Nanobody mutations against holo-[acyl-carrier-protein] synthase

The target is holo-[acyl-carrier-protein] synthase from Leptospiraceae: MKIRVGNDLIENSRISEVYTKFGKKFLEKVFTEIEIDYCLGKKDPIPHLAARFCCKEAFIKAIDLPDGVALDFREIELTGNHFGKKYIKLTGKADFYFREQGFEEITVSITHTENYANAVILLYGKES

The starting binder is a nanobody (VHH): QVQLQESGGGLVQPGGSLRLSCAASGSSSNFFIMGWYRQAPGKQRELVAAILRIGVTSYADSVKGRFTISRDNAKNTVYLQMNSLKPEDTAVYYCTAGTLASSPKYWGQGTQVTVSS

Predicted starting complex, target first:
């Protein structure tokens, strides 16, 4: 069993600061339309955006990218609503490197409080 | 240990141009945010421009249209192209870098820009 883990923790206020400073371009370059629609439907979008940002960073920490390769953050999407279950959808280069490295499954867990958001991602694959 | 080193400051006439560079060394080349602050004599330090690793930029209103921030992630370097310089742009310019969780975390020593006839 090949297993890789990624973890990311941020203060929710950091997301609000960056959103204030960089505007809607930050949202559009980092989040998918599905993620934006979901988060902006909440009473307070910031913790939900922060959690999704953590998912993208946690995936990047778990995957082993070649030097000079950068992923489009939108290729790592937190989605789903199978009665509250969340999952990661990969596209583009994120999906390519995930499969190329022999991974087959992703598990994610997110949480947030008033002040913090966190995501943990596990990548699973078979040893060759 | 992370170190930020600015270069490119100097004396220039009004209407002139300068290009500041800031190279980061020491540890991670993966700063999510890099930027430039400035401090004029007797004034508080203010944000001039910032740029995300993903290329999105933000500028102070006083420099929009005249200054351009860019970065080279492979070289871990941020640049500030300053055109149409005015006397009020006179200040010490500081390079900054950090992550989303802590930004600005690192500061350069500063480089003097003086706009005078």
């Amino acid at each position: 069993m090949k297993i890789r883990v990624g973890n990311d923790l941020i203060e929710n206020s950091r997301i609000s600061e960056v959103y204030t400073k960089f505007g809607k371009k930050f949202l559009e370059k980092v989040f998918t339309e599905i993620e934006i629609d979901y988060c902006l439907g909440k009473k307070d979008p910031i913790p939900h955006l922060a959690a999704r940002f953590c998912c993208k960073e946690a995936f990047i920490k778990a995957i082993d990218l070649p030097d000079g390769v950068a992923l489009d953050f939108r290729e790592i999407e937190l989605t789903g609503n199978h009665f509250g279950k969340k999952y990661i959808k990969l596209t583009g280069k994120a999906d390519f490197y995930f499969r190329e490295q022999g991974f087959e499954e992703i598990t994610v867990s997110i949480t947030h409080t008033e002040n913090y958001a966190n995501a943990v991602i596990l990548l699973y694959g078979k040893e060759s | 240990q992370v170190q930020l080193q600015e270069s490119g400051g100097g004396l220039v006439q009004p209407g002139g141009s300068l290009r500041l560079s800031c190279a980061a060394s020491g540890s991670s080349s993966n700063f999510f945010i890099m930027g430039w602050y400035r401090q004029a004599p007797g004034k508080q330090r203010e944000l001039v421009a910032a740029i995300l690793r993903i290329g999105v930029t933000s500028y102070a209103d006083s420099v929009k249209g005249r200054f351009t921030i860019s970065r080279d992630n492979a070289k871990n370097t941020v640049y500030l192209q300053m055109n149409s310089l005015k006397p009020e742009d006179t200040a010490v310019y500081y390079c900054t870098a950090g992550t989303l969780a802590s930004s600005p975390k690192y500061w350069g020593q500063g480089t003097q820009v003086t706009v005078s006839s």

The site is mostly helical. Target residues I10, I15, V18, F22, F26, V30, F53 and F73 form a hydrophobic surface, accompanied by the basic residues R14, K21, K25 and K29. Numbering runs sequentially along each chain, with no antibody scheme applied. All structures and outcomes here are computed, and none rests on a binding measurement.

In the starting design, F32 in CDR1 sits against target F26, F53 and F73. In CDR2, L52, I54, V56 and S58 cover target residues between V18 and K29, and R53 forms a salt bridge with target E57. CDR3 sets L100 against target I10, R14, I15, V18 and F53, while the backbones of A101 and S103 hydrogen bond to R14. Each new design is made from the running best and compared with it.

The first design combines I33V in CDR1 with S58P in CDR2 and ranks far lower than the start. Binder I33 only grazes target V18, whereas S58 hydrogen bonds to the backbone of target K21 and rests against K21 and F22. The variant has no reliable pose. Proline cannot donate that hydrogen bond and may distort the binder's backbone, but its effect cannot be separated from that of I33V.

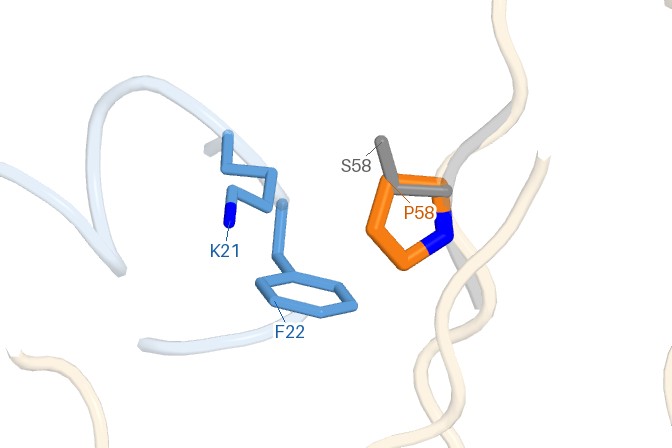
S58P is overlaid on the earlier pose beside target K21 and F22, with the old side chain gray, the new one orange and target residues blue. Each close-up shows one of several predicted models, with close polar atoms joined by dashes; the text follows the consensus of the predictions, so the two can differ.

With S28I in CDR1 and I54M in CDR2, predicted affinity increases sharply. Binder position 28 makes no lasting contact as either residue. At 54, isoleucine meets only target K29, while methionine also reaches V30, although binder S58 stops leaning on target K21. The longer, flexible side chain plausibly fits the hydrophobic surface better, but neither mutation is tested alone. This design becomes the running best.

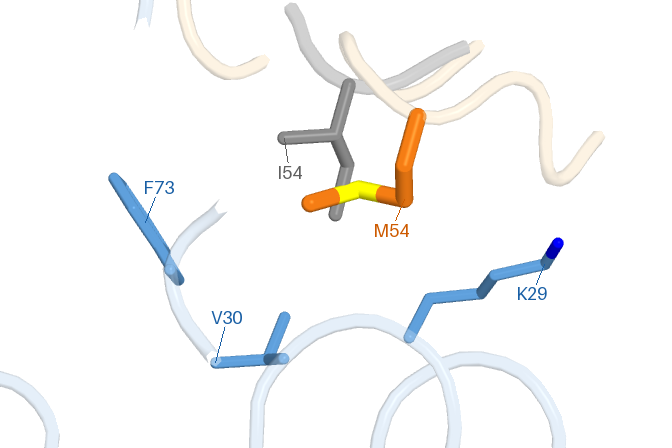
I54M is shown with target K29, V30 and F73.

Adding R53Q and S58Y in CDR2 and S102T in CDR3 gives a design that scores above the running best. Binder R53, by now resting on target F73, becomes a glutamine that just brushes A70 and F73. Y58 gives up serine's hydrogen bond but lies against target K21 as well as F22, and T102 makes glancing contact with target R14. The broader contact at 58 may contribute, though the gain belongs to the set. All three mutations are carried forward.

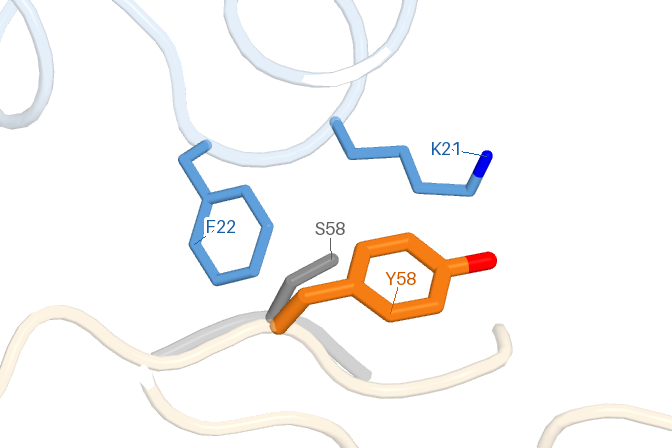
S58Y is shown with target K21 and F22.

Q53Y in CDR2, together with A101W and S103D in CDR3, is expected to hurt badly. In the running best, Q53 is peripheral, A101 touches target I10, and both A101 and S103 hold target R14 through their backbones. The variant cannot be placed with confidence. Tryptophan may be too bulky where the loop runs so close to the target, and any attraction between aspartate and R14 evidently fails to rescue the combination.

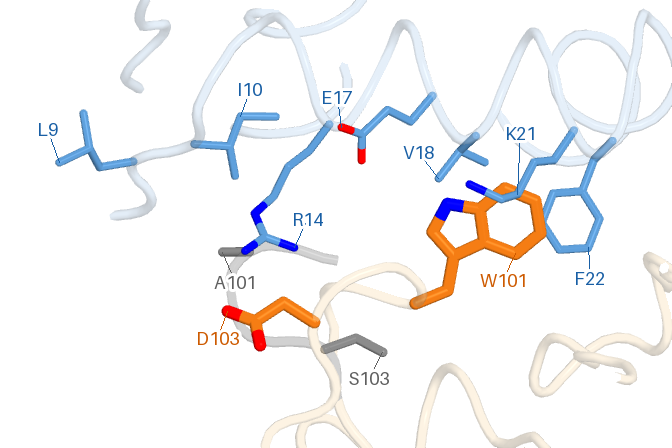
A101W and S103D are overlaid on the earlier pose, near target residues including I10, R14 and E17.

When F32L is made alone in CDR1, computed binding goes down steeply. Binder F32 nestles among target F26, V30, F53 and F73, and the leucine variant yields no dependable pose. Leucine is also hydrophobic, so the result suggests that this cluster of rings needs the size and flat aromatic face of phenylalanine.

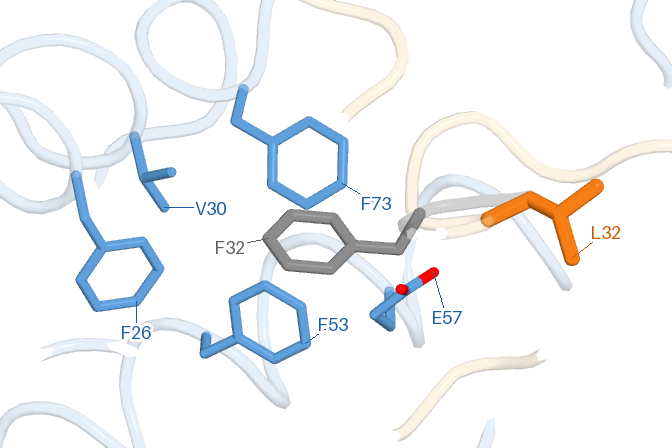
F32L is overlaid on the earlier pose among target F26, V30, F53 and F73.

A design with L52I in CDR2 and L100V and S103A in CDR3 scores far below the running best. Binder I52 keeps target F22 but loses F26. The shorter V100 still reaches target V18 and F53 but no longer R14 or I15. A103 loses the backbone hydrogen bond to target R14 and only skims that residue. Each mutation looks conservative, yet each thins the interface, and any of them could account for the drop.

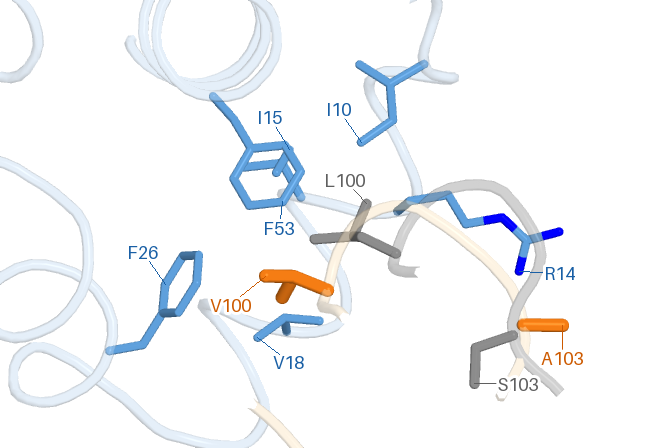
L100V and S103A are shown with target residues including R14, I15, V18 and F53.

Predicted affinity decreases greatly with F32W in CDR1 plus V56G and Y58K in CDR2. No trustworthy pose emerges, so the reasons must be inferred from the old contacts. Tryptophan may overfill the space around binder F32, and glycine removes the side chain that lies on target F22, K25 and K29. Lysine at 58 would also bring a positive charge close to target K21.

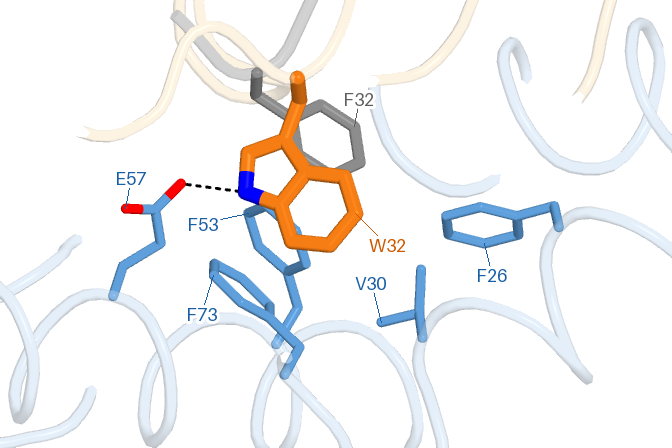
F32W is shown with target F26, V30, F53 and F73.

Y58N alone, in CDR2, leaves computed binding about where it was. The asparagine keeps contact with target F22 and hydrogen bonds to the backbone of K21, as the original serine does. Neither it nor framework residue L47 now presses against target K21. A polar bond appears able to stand in for the ring's contact here. The running best keeps Y58.

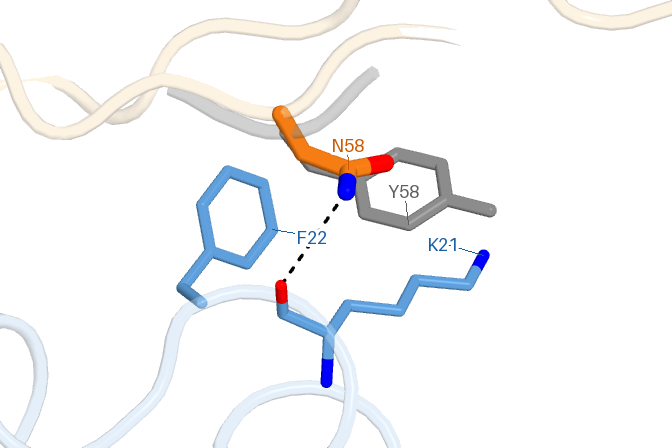
Y58N is shown with target K21 and F22.

The next design carries S27T, L52Y and L100W, one in each CDR, and ranks much lower. Binder S27 hardly meets target G68, but L52 sits on target F22 and F26, and L100 fits among target R14, I15, V18 and F53. The variant's placement is uncertain. A likely reading is that large aromatic rings do not fit where these leucines do, although neither replacement is isolated.

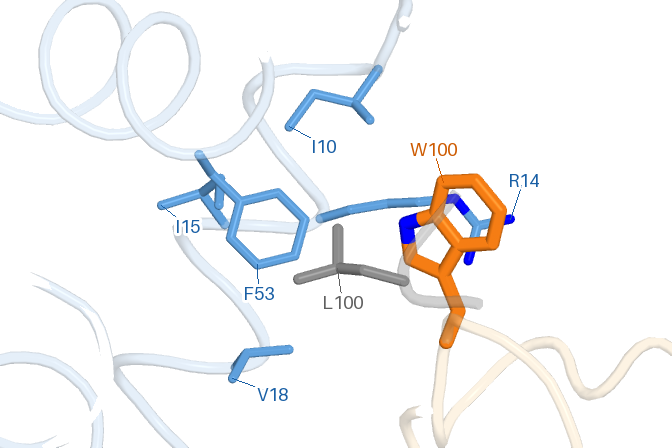
L100W is overlaid on the earlier pose among target I10, R14, I15, V18 and F53.

Combining S27D and F32I in CDR1 with T57I in CDR2 sends computed binding far down. No convincing complex is predicted. Binder S27 and T57 have only faint contacts, with target G68 and F22 respectively, so suspicion falls mainly on the loss of the ring at 32. That would agree with the result for F32L.

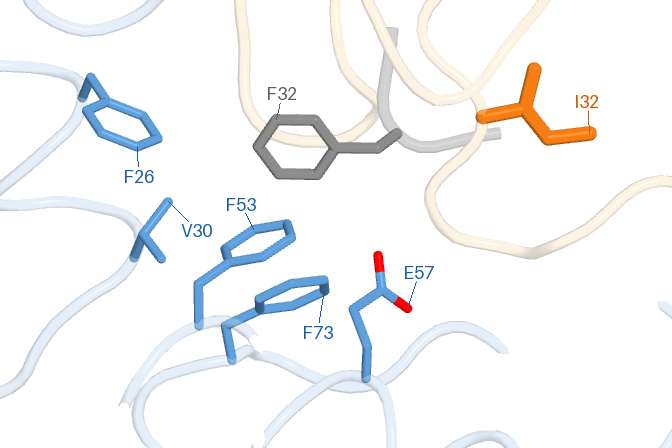
F32I is overlaid on the earlier pose among target F26, V30, F53 and F73.

The single CDR1 mutation I33Y is expected to hurt a great deal. Neither side chain makes steady contact with the target, yet binder A101 loses its backbone hydrogen bond to target R14. The effect therefore seems indirect, perhaps because the larger ring pushes CDR3 out of position. A residue can matter to an interface while scarcely taking part in it.

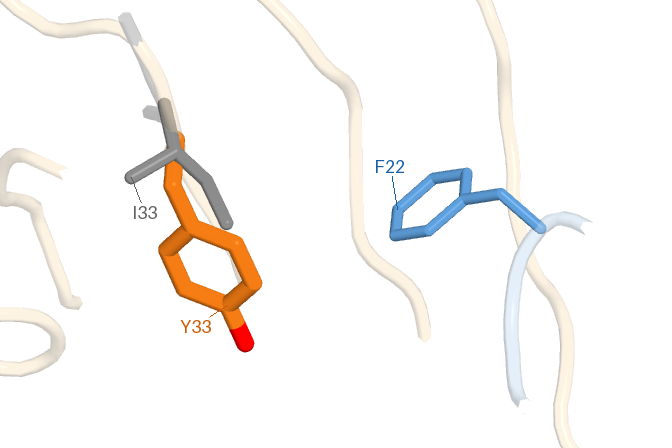
I33Y is shown with target F22.

F32I in CDR1, now with L100V and A101Q in CDR3, scores far below the running best. The design has no reliable pose. It removes the ring from the target's aromatic cluster, shortens the side chain that reaches target R14 and I15, and puts a longer polar group beside target I10. The first two mutations have each appeared in a low-ranking design already, so little can be concluded about A101Q.

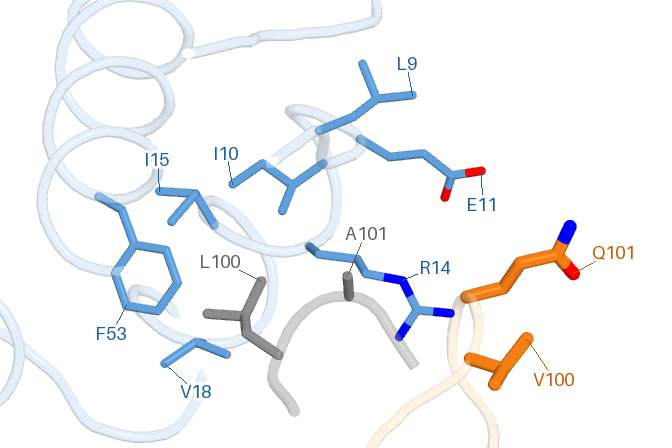
L100V and A101Q are overlaid on the earlier pose, near target residues including I10, R14, I15 and F53.

With S29G in CDR1 and Y58A in CDR2, predicted affinity is essentially unchanged. Glycine gives up the slight contacts of binder S29 with target G68 and A70, while alanine still touches target K21 and F22 as tyrosine does. Taken with Y58N, this suggests that position 58 does not need a ring, and it cautions against crediting S58Y for the earlier gain. Neither mutation is kept.

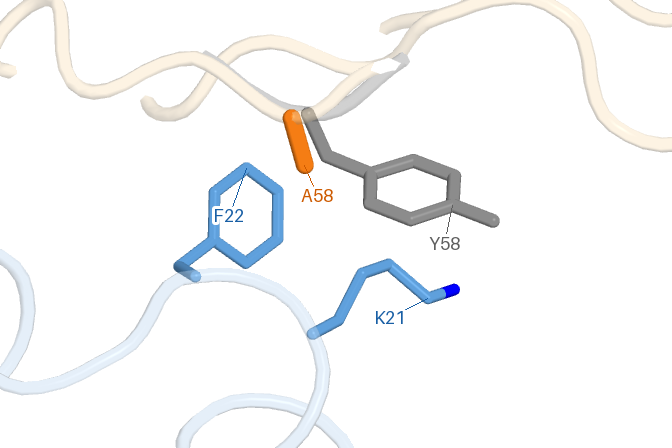
Y58A is shown with target K21 and F22.

S103H, alone in CDR3, ranks higher than the running best. Histidine makes the same backbone hydrogen bond to target R14 as serine does, so the contacts do not explain the improvement. Because it is the only change, the gain can still be assigned to it. This design becomes the running best.

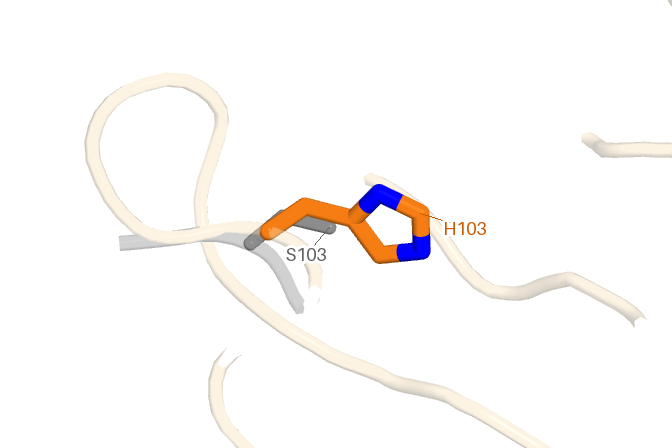
S103H is shown with no target residue near enough to draw.

After F32P in CDR1, predicted affinity decreases sharply. The variant cannot be positioned reliably on the target. Proline removes the ring that meets target F26, V30, F53 and F73, and it may also bend the loop. As with leucine, a nonpolar side chain alone seems insufficient here.

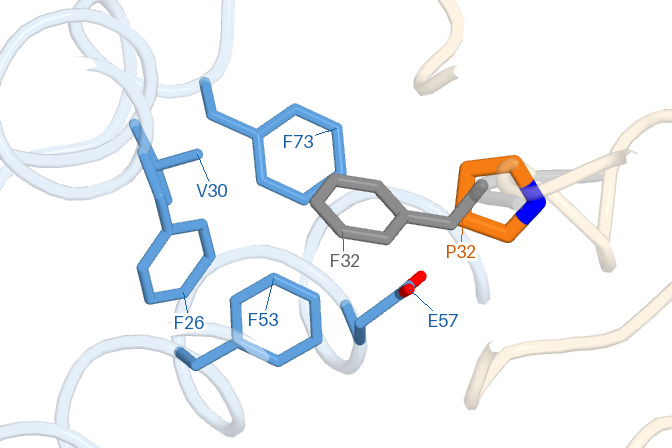
F32P is overlaid on the earlier pose among target F26, V30, F53 and F73.

S29R and I33L in CDR1, made with L52N in CDR2, give a design that ranks far lower. Its pose is unresolved. In the running best, S29 has no steady contact and I33 only brushes target V18, while L52 lies against target F22 and F26. Placing a polar amide on those rings is a plausible cause, although I33Y has shown that position 33 can be sensitive too.

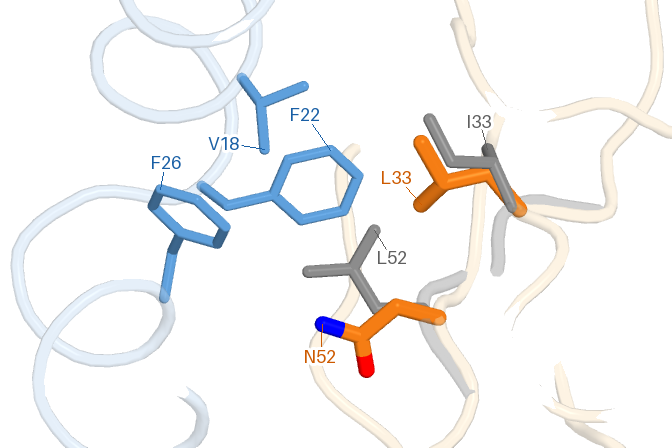
L52N and I33L are overlaid on the earlier pose beside target V18, F22 and F26.

Pairing S29M in CDR1 with H103E in CDR3 makes computed binding go down by a wide margin. Binder M29 gains a contact with target A70, but CDR3 loosens: positions 101 and 103 both lose their backbone hydrogen bonds to target R14, and L100 loses target I15. Glutamate might seem a natural partner for the arginine, yet no salt bridge forms. The CDR3 losses probably outweigh the new contact, though the two mutations are not separated.

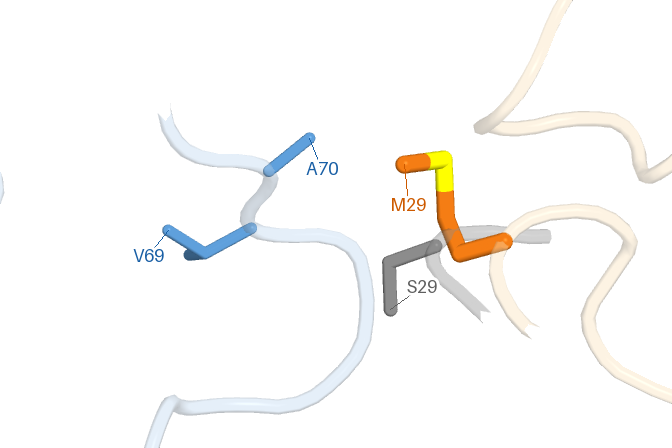
S29M is shown with target V69 and A70.

The overall best design carries S28I, R53Q, I54M, S58Y, S102T and S103H. It ranks far higher than the start, and its interface is predicted with confidence.

Its sequence is: QVQLQESGGGLVQPGGSLRLSCAASGSISNFFIMGWYRQAPGKQRELVAAILQMGVTYYADSVKGRFTISRDNAKNTVYLQMNSLKPEDTAVYYCTAGTLATHPKYWGQGTQVTVSS

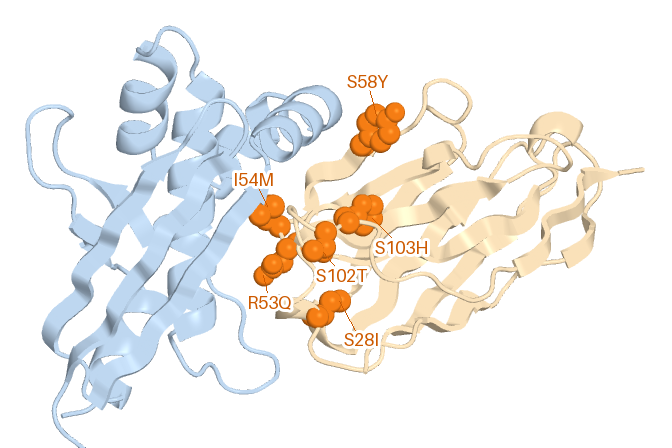
The whole final complex is shown with the target pale blue, the binder pale orange and the side chains that differ from the start as orange spheres.

For this target, the predictions favor closely fitted hydrophobic side chains. The clearest case is phenylalanine at binder position 32, set among target F26, V30, F53 and F73; every design that replaces it ranks far lower. Leucine is favored at 52, against target F22 and F26, and at 100, against target R14, I15, V18, F26 and F53, although that evidence comes from combined mutations. Binder M54 and V56 extend the covered surface over target K25, K29 and V30, while binder L47 and A50 meet target K21 and F22 respectively.

The predictions also favor a CDR3 whose backbone stays hydrogen bonded to target R14, with a small alanine at 101 and histidine in preference to serine at 103. Binder position 58 is more permissive, with tyrosine, asparagine and alanine faring about equally. They argue against a bulky ring at 33 and, less certainly because other mutations come with them, against acidic residues at 103, larger residues at 101, glycine at 56, proline or lysine at 58, and changes to the size, shape or polarity of the leucines at 52 and 100.